How can a binder grip a patch that offers little exposed hydrophobic surface? The site considered here, on a tautomerase cis-CaaD-like domain-containing protein from Sordariomycetes, joined the end of a helix to nearby loops and strands, and was rich in threonine, lysine, proline and glycine. The binder was a nanobody, numbered sequentially along its chain rather than by an antibody scheme. All structures and effects on binding were computed predictions, not measurements.

Target sequence: MPLWTFGHSAGAFTAEEKKDLAQAITKLYADSGLPAFYVNVQFVPLAEDDLWYGGHPHPKFTMINIYHVARNVGTFPEEQQQAFLEKVDNVLTPRMTKKGMGWEYFIIEGPRQLWKIDGLVPPPTGSEMEKLWFKHNKPVISPESKL

Starting nanobody, the first baseline: QVQLVESGGGPVEAGGSLRLSCAASGRTFSILFMAWFRQAPGKEREFLSVLRWGVGYASIADSVKGRFTMSRDPAKITVYLQMNGLKPEDTAVYYCAARTEYSYYPVDDPKAWGDWGQGTQVTVSS

Predicted structure:
């Protein structure tokens, strides 16, 4: 699943700005065929003495941890990796510039086989079952004959 | 400190266009953001746009979105305000500002900006 965690200065984002960011991030992945419900976005406010950079408090900053399991961009050709970073930048740069924020992100990718949703193993990438999960926006189990 | 010099103001007919320039000198390597503001007679300074210097991305205030754009030339250490479809209500002194530190003040608050130019007059006749 994509998980984006914003560790940010207290009061950096309004509720509406959080909604806008969460929806833009979800669209980024859903447009490439990932089920929307795979996408998780968290906002973690930090007090004035809990956020430091370069040994100093930062008045307006967010550190963004991006975790991937469903699609590992790091296995793609470099050009495709850079194209993905541009999509990330298109979400972040306008919003951070408008707010006068400092920001940093990096992407951590894990083995897909170490991933479950509601106790279920998510279907293989590009499979017909993944398309059903995309269409219904939730885990589904194919109808099967009764036992 | 950063020194800022605006230019390109002047009289213009309604519906016309102008491009303002703001050249920066001094401790320019410290610039994080640059902005355009304006001040009409008897009014407070109004935020128009902010640019993230490192990446060159600009955000434009809703009041002028679609008519004004902001850009930079990093080789000349200069920002521009392209103004199209000018109206008499755009008549003001236009100010360039620079910020070399992050601030709790929002970008549309003049207090967020430590360095200012002298301003350039734009006068739009009807």
């Amino acid at each position: 699943m994509p998980l984006w965690t914003f560790g940010h200065s207290a009061g950096a984002f309004t509720a509406e700005e959080k909604k806008d960011l969460a929806q833009a991030i979800t669209k980024l992945y859903a447009d490439s065929g990932l089920p929307a419900f795979y996408v998780n976005v968290q906002f973690v406010p930090l007090a004035e003495d809990d956020l430091w950079y370069g040994g100093h408090p930062h008045p307006k900053f967010t550190m963004i941890n991006i975790y991937h399991v469903a699609r590992n961009v790091g296995t793609f050709p470099e050009e495709q990796q850079q194209a993905f970073l541009e999509k990330v930048d298109n979400v972040l740069t306008p919003r951070m510039t408008k707010k006068g924020m400092g920001w940093e992100y990096f992407i951590i990718e894990g083995p897909r086989q170490l991933w479950k949703i509601d106790g279920l193993v998510p279907p293989p990438t590009g499979s017909e079952m993944e398309k059903l999960w995309f269409k219904h926006n939730k885990p589904v189990i194919s109808p099967e004959s009764k036992l | 400190q950063v020194q800022l010099v605006e230019s390109g103001g002047g009289p213009v007919e309604a519906g016309g266009s102008l491009r303002l320039s703001c050249a920066a000198s001094g401790r320019t390597f410290s610039i994080l953001f640059m902005a355009w503001f304006r001040q009409a007679p008897g009014k407070e300074r109004e935020f128009l746009s902010v640019l993230r210097w490192g990446v060159g991305y600009a955000s434009i205030a809703d009041s002028v979105k679609g008519r004004f754009t902001m850009s930079r030339d990093p080789a000349k250490i200069t920002v521009y305000l392209q103004m199209n479809g000018l109206k008499p209500e755009d008549t003001a002194v236009y100010y360039c500002a620079a910020r070399t530190e992050y601030s709790y003040y929002p970008v549309d608050d003049p207090k967020a900006w430590g360095d200012w130019g002298q301003g350039t007059q734009v006068t739009v006749s009807s």

## Round 1: Y57T and R99H

The binder's Tyr57, in CDR2, lay against the target's helical Thr93, Pro94 and Thr97, while its Arg99, in CDR3, grazed target Gly100. Making both mutations sent predicted binding sharply down. The variant could not be placed reliably. Threonine may have been too short to cover the helix, though either mutation could have been responsible.

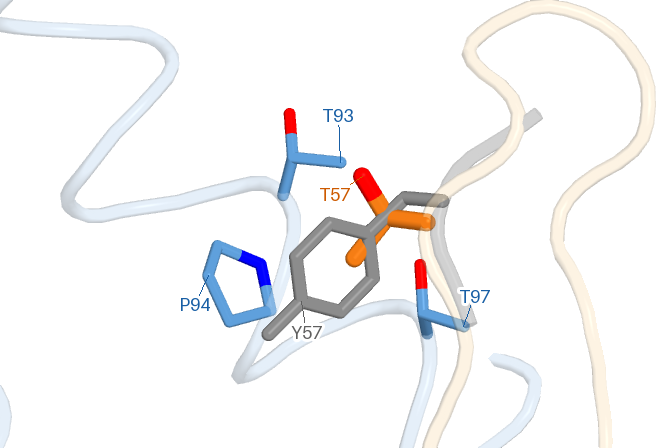
Y57T beside target Thr93, Pro94 and Thr97, with the old side chain gray, the new one orange and target residues blue. The close-ups each come from a single predicted structure, whose polar contacts are dashed; the discussion ignores those that don't recur across predictions.

## Round 2: R52Y

The binder's Arg52, in CDR2, touched target Thr97 and Trp103. In the R52Y variant, predicted recognition was far poorer. No dependable binding arrangement emerged, perhaps because a rigid ring could not fit where a flexible chain had.

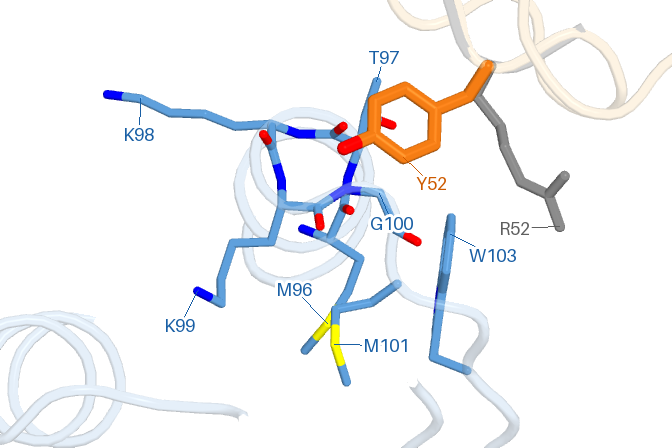
R52Y laid onto the earlier pose, with target Thr97, Trp103 and neighbors.

## Round 3: F33T and Y102S

The binder's Phe33, in CDR1, covered target Gly100, and its Tyr102, in CDR3, spanned target His58, Pro59, Met101 and Gly102. Per the model, the pair severely impaired recognition. The complex was left uncertain. Glycine exposes backbone on which rings can rest, and small polar replacements presumably gave up that cover.

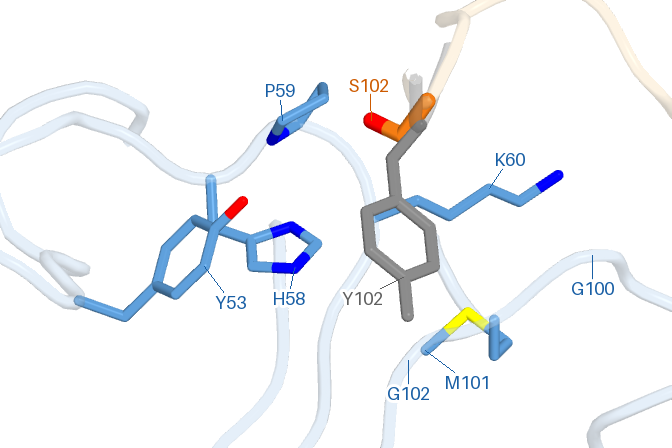
Y102S laid onto the earlier pose, with target His58, Pro59, Met101, Gly102 and neighbors.

## Round 4: F33Y and Y57L

These mutations added a hydroxyl to the binder's ring over target Gly100 and replaced its ring on target Thr93, Pro94 and Thr97 with leucine. The variant was predicted to bind far less strongly. Without a trustworthy structure, a crowded hydroxyl and the loss of a flat face both remained possible causes.

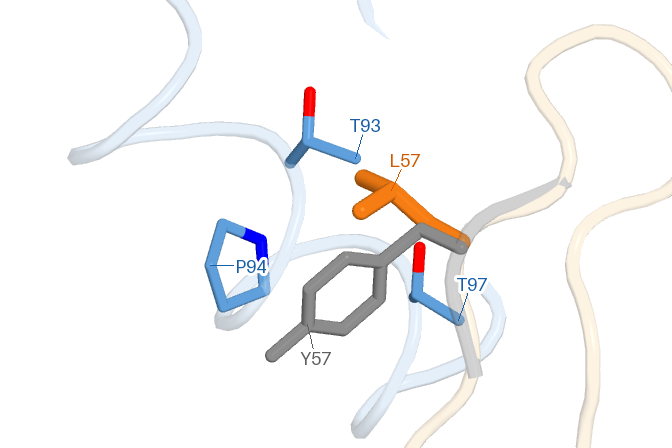
Y57L laid onto the earlier pose, with target Thr93, Pro94 and Thr97.

## Round 5: F33H and R52N

The binder's Phe33 had rested on target Gly100, and its Arg52 on target Thr97 and Trp103. With both mutations, the modelled binder held the target more firmly and became the baseline.

His33 stayed on Gly100, Asn52 kept Thr97 but not Trp103, and the binder's Arg99 gained a hydrogen bond to the Gly100 backbone. Smaller side chains may have let the surfaces settle closer, although neither mutation was tested alone.

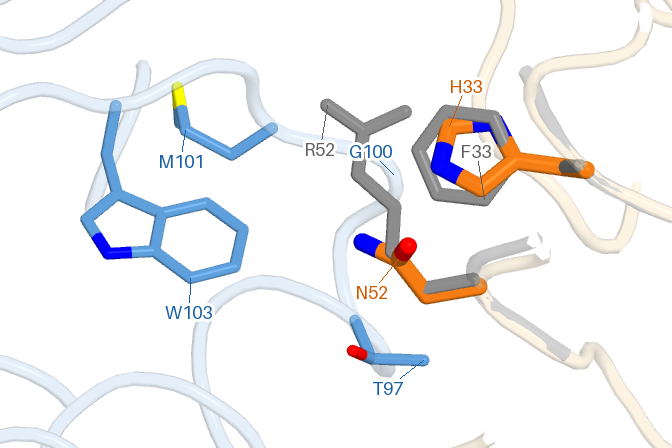
R52N and F33H with target Thr97, Gly100, Met101 and Trp103.

## Round 6: S59G

The binder's Ser59, in CDR2, touched Lys98 on the target helix. The prediction for S59G was much worse binding. No credible complex formed in the model. Glycine removed the side chain facing Lys98 and may also have loosened the binder's backbone.

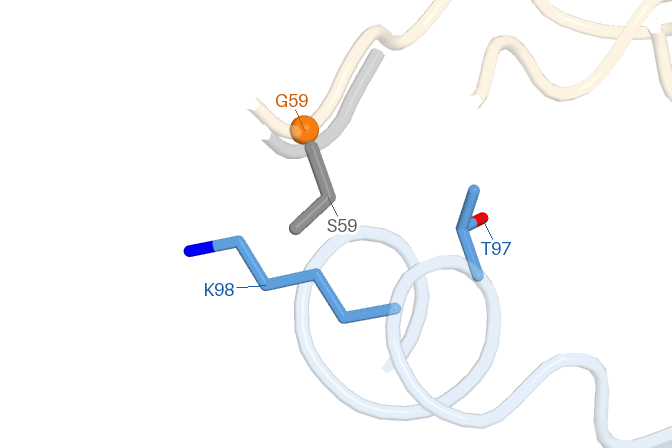
S59G with target Thr97 and Lys98.

## Round 7: Y102R

The binder's Tyr102 lay across target His58, Pro59, Met101 and Gly102. Making it arginine lowered predicted binding. Arg102 hydrogen-bonded to His58 and touched target Lys60 and Gly102, but left Pro59 and Met101. The new bond apparently did not repay the lost ring contacts, and a positive charge near Lys60 may have added a cost.

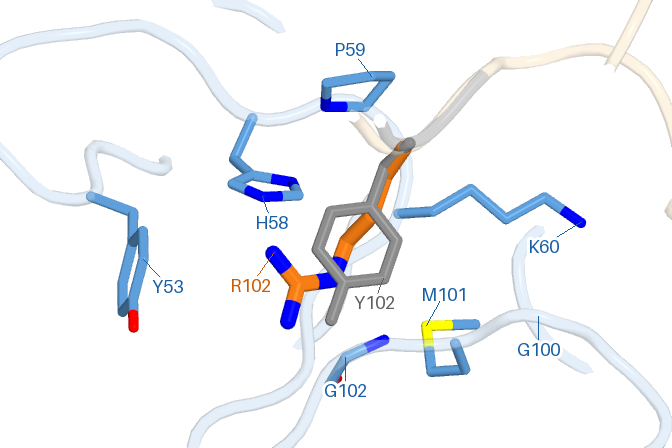
Y102R with target His58, Pro59, Lys60, Met101, Gly102 and neighbors.

## Round 8: Y57G and S59V

Both positions faced the target helix, binder Tyr57 at Thr93, Pro94 and Thr97, and binder Ser59 at Lys98. In this variant, computed recognition was far poorer. Its placement was unreliable. Removing the ring probably uncovered the helix, but valine's share in the loss was unknown.

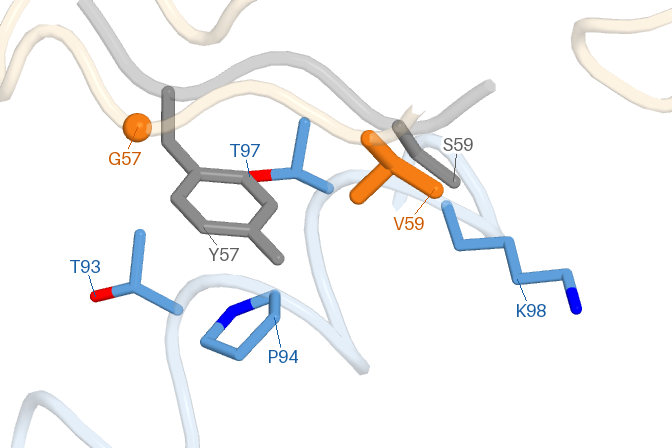
S59V and Y57G with target Thr93, Pro94, Thr97 and Lys98.

## Round 9: S59Y

The binder's small Ser59 met only target Lys98. Per the model, S59Y enhanced recognition, and it entered the baseline. Tyr59 lay against the same lysine. Lysine has a long hydrocarbon stem beneath its charge, and an aromatic face probably covered it better than serine could.

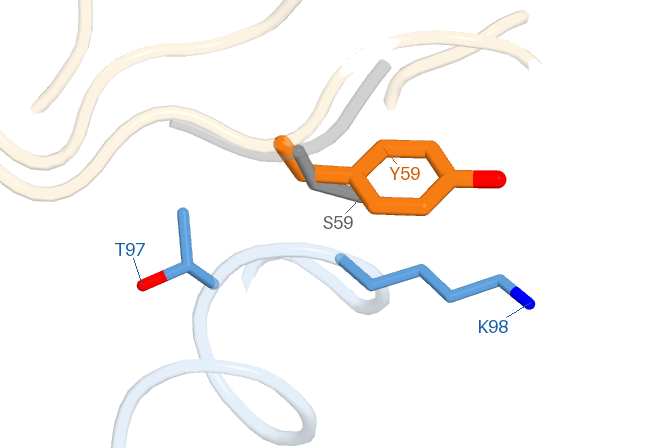
S59Y with target Thr97 and Lys98.

## Round 10: H33Y and V55Q

The binder's His33 sat on target Gly100, and its Val55, in CDR2, brushed target Thr93. The variant was expected to bind much less strongly. Its orientation was unresolved. Tyrosine may have been too long for position 33, in keeping with round 4, but both tests included another mutation.

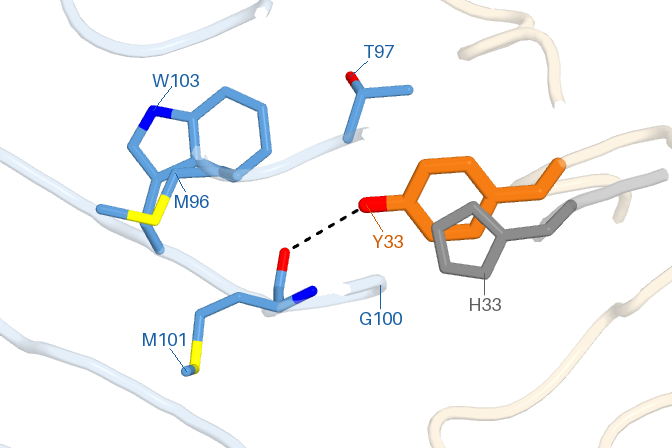
H33Y with target Met96, Thr97, Gly100, Met101 and Trp103.

## Round 11: V50L and Y105W

The binder's Val50, in CDR2, contacted target Thr97, while its Tyr105, in CDR3, skimmed target Lys60. With these mutations, the modelled binder held the target about as firmly, and the baseline stood.

Leu50 kept Thr97, binder Asn52 gained a hydrogen bond to that threonine, and Trp105 formed a backbone hydrogen bond with Lys60. The contacts did not explain why these additions brought no gain.

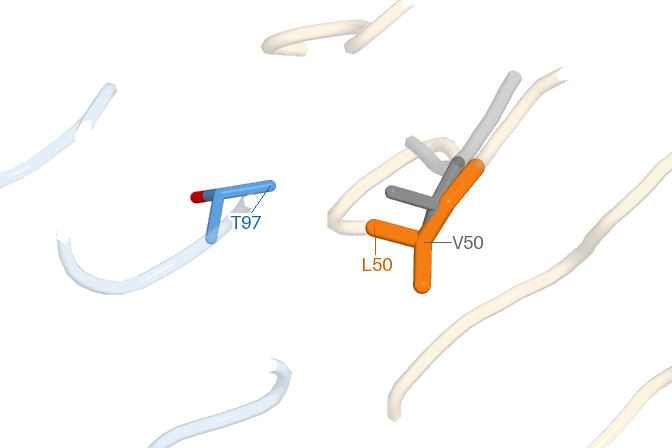
V50L with target Thr97.

## Round 12: H33T and Y102E

These mutations replaced the binder's rings on target Gly100 and on target His58, Pro59, Met101 and Gly102. The upshot was much worse predicted binding. No convincing pose was found. As in round 3, losing both rings probably cost too much surface, even with an acid near target Lys60.

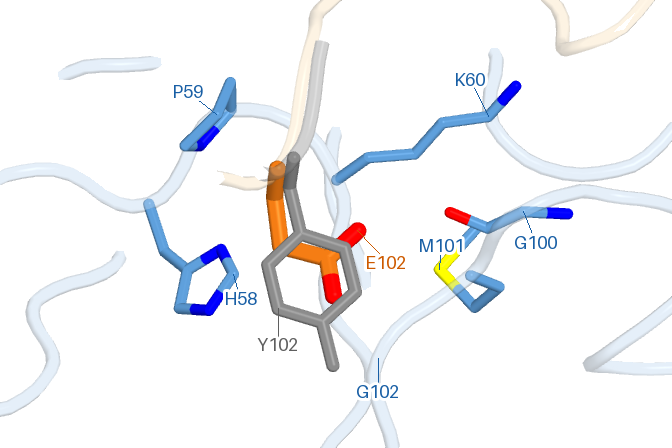
Y102E with target His58, Pro59, Lys60, Gly100, Met101 and Gly102.

## Round 13: R99W and Y105H

The binder's Arg99 hydrogen-bonded to the backbone of target Gly100, and its Tyr105 lightly touched target Lys60. Making both mutations cut predicted binding steeply. The model could not settle on a complex. Tryptophan probably could not reproduce arginine's bond, though His105 may also have contributed.

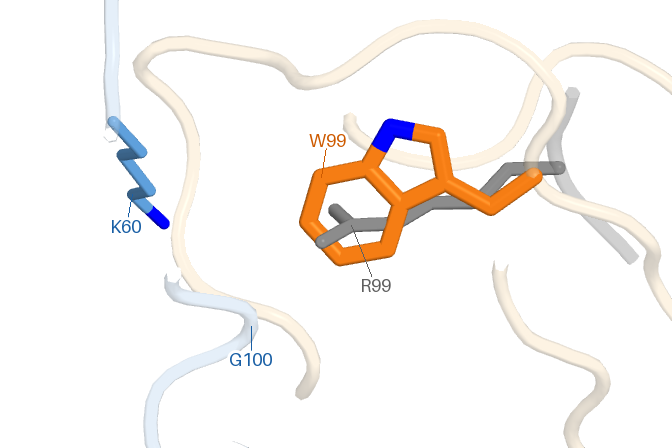
R99W with target Lys60 and Gly100.

## Round 14: V50I

The binder's Val50 rested against target Thr97. In the V50I variant, predicted recognition was better, and the mutation joined the baseline. Ile50 kept that contact, and binder Tyr102 now also reached target Gly100. Isoleucine retains valine's branching near the backbone while adding a carbon, which may have improved the fit.

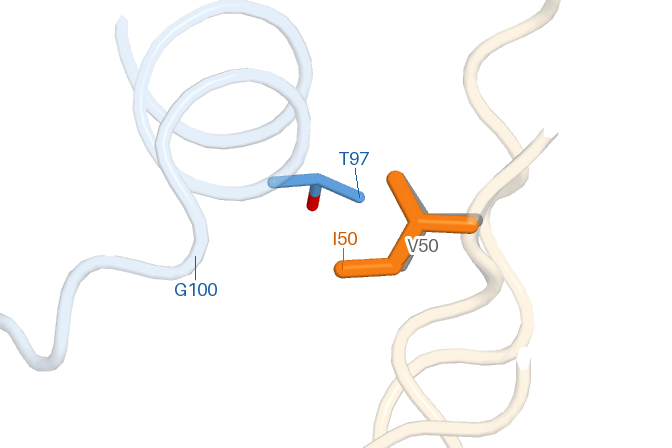
V50I with target Thr97 and Gly100.

## Round 15: Y104K

In this baseline, the binder's Tyr104, in CDR3, lay on target Pro59 and hydrogen-bonded to target Glu48. Per the model, Y104K left recognition about intact, and it was not adopted.

Lys104 only grazed target Pro59 and Lys60. Binder Tyr102 lost Gly100, and binder Tyr105 lost a backbone hydrogen bond to Lys60 that the baseline had by then acquired. These contacts seemed dispensable, for reasons the structure did not reveal.

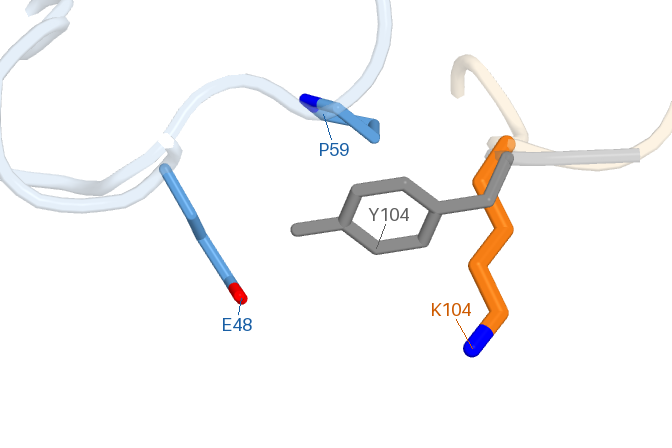
Y104K with target Glu48 and Pro59.

## Round 16: Y59R

The binder's Tyr59 covered target Lys98. The Y59R variant was predicted to bind far less strongly. It had no reliable placement. Arginine both removed the ring and put a positive charge beside the lysine, so repulsion was a plausible cause.

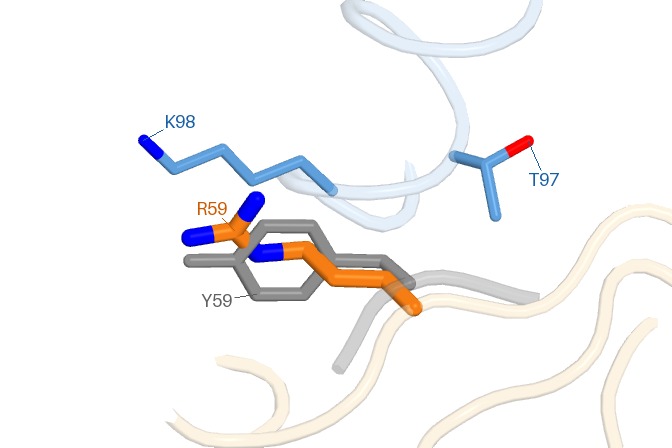
Y59R with target Thr97 and Lys98.

## Round 17: H33F and D108E

The binder's His33 touched target Gly100, whereas its Asp108, in CDR3, had no lasting target contact. With both mutations, the modelled binder held the target less firmly. Phe33 still met Gly100, but binder Tyr102 no longer did, and Glu108 remained unengaged. The larger ring may have nudged Tyr102 away, although its effect was not isolated.

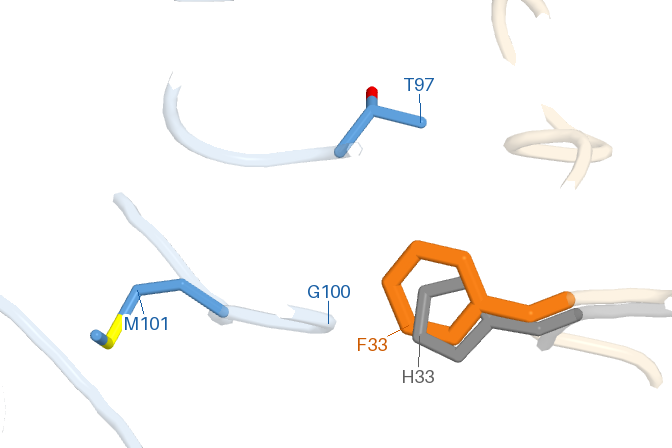
H33F with target Thr97, Gly100 and Met101.

## Round 18: P106D and D108E

The binder's Pro106, in CDR3, made only glancing contact with target Lys60, and its Asp108 had no steady partner. This variant came out with better predicted binding and became the baseline. Asp106 formed a salt bridge with Lys60, while Glu108 again made no persistent contact. Charge pairing was the likely explanation, though Glu108 could have helped indirectly.

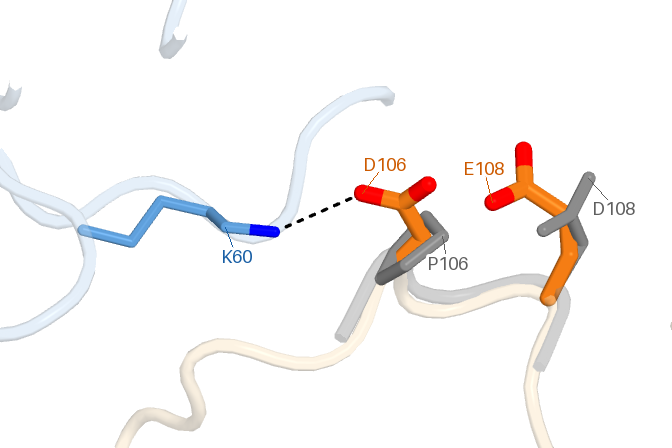
P106D and D108E with target Lys60.

## What this target wants from a binder

The best design carried F33H, V50I, R52N, S59Y, P106D and D108E. It had a confidently modelled interface and was predicted to bind far better than the starting nanobody.

Final sequence: QVQLVESGGGPVEAGGSLRLSCAASGRTFSILHMAWFRQAPGKEREFLSILNWGVGYAYIADSVKGRFTMSRDPAKITVYLQMNGLKPEDTAVYYCAARTEYSYYDVEDPKAWGDWGQGTQVTVSS

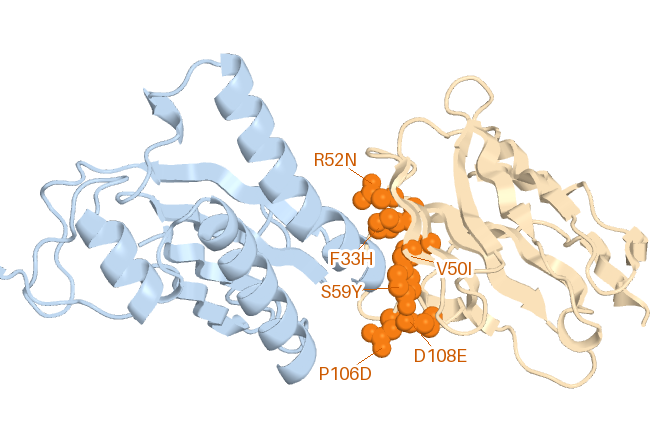
The final complex, with the target pale blue, the binder pale orange and side chains that differ from the start as orange spheres.

Along the target helix, the predictions favored aromatic cover: binder Tyr57 over Thr93, Pro94 and Thr97, and binder Tyr59 against Lys98. Beside Thr97, they favored a branched hydrophobic isoleucine at binder position 50 and a compact asparagine at 52, the latter introduced together with His33.

At target Gly100, they favored the small ring of binder His33 and a backbone hydrogen bond from binder Arg99. Binder Tyr102 bridged target His58, Pro59 and Gly100 through Gly102, and an acid at binder position 106 complemented target Lys60. Binder positions 104 and 105 appeared more tolerant.

The predictions argued against tyrosine at binder position 52, glycine or arginine at 59, and arginine at 102. Replacing Tyr57 or Arg99, or putting threonine or tyrosine at 33, also looked unfavorable, though only in paired mutations. Overall, they favored rings on the target's exposed backbone, prolines and Lys98 stem, with a negative charge facing Lys60.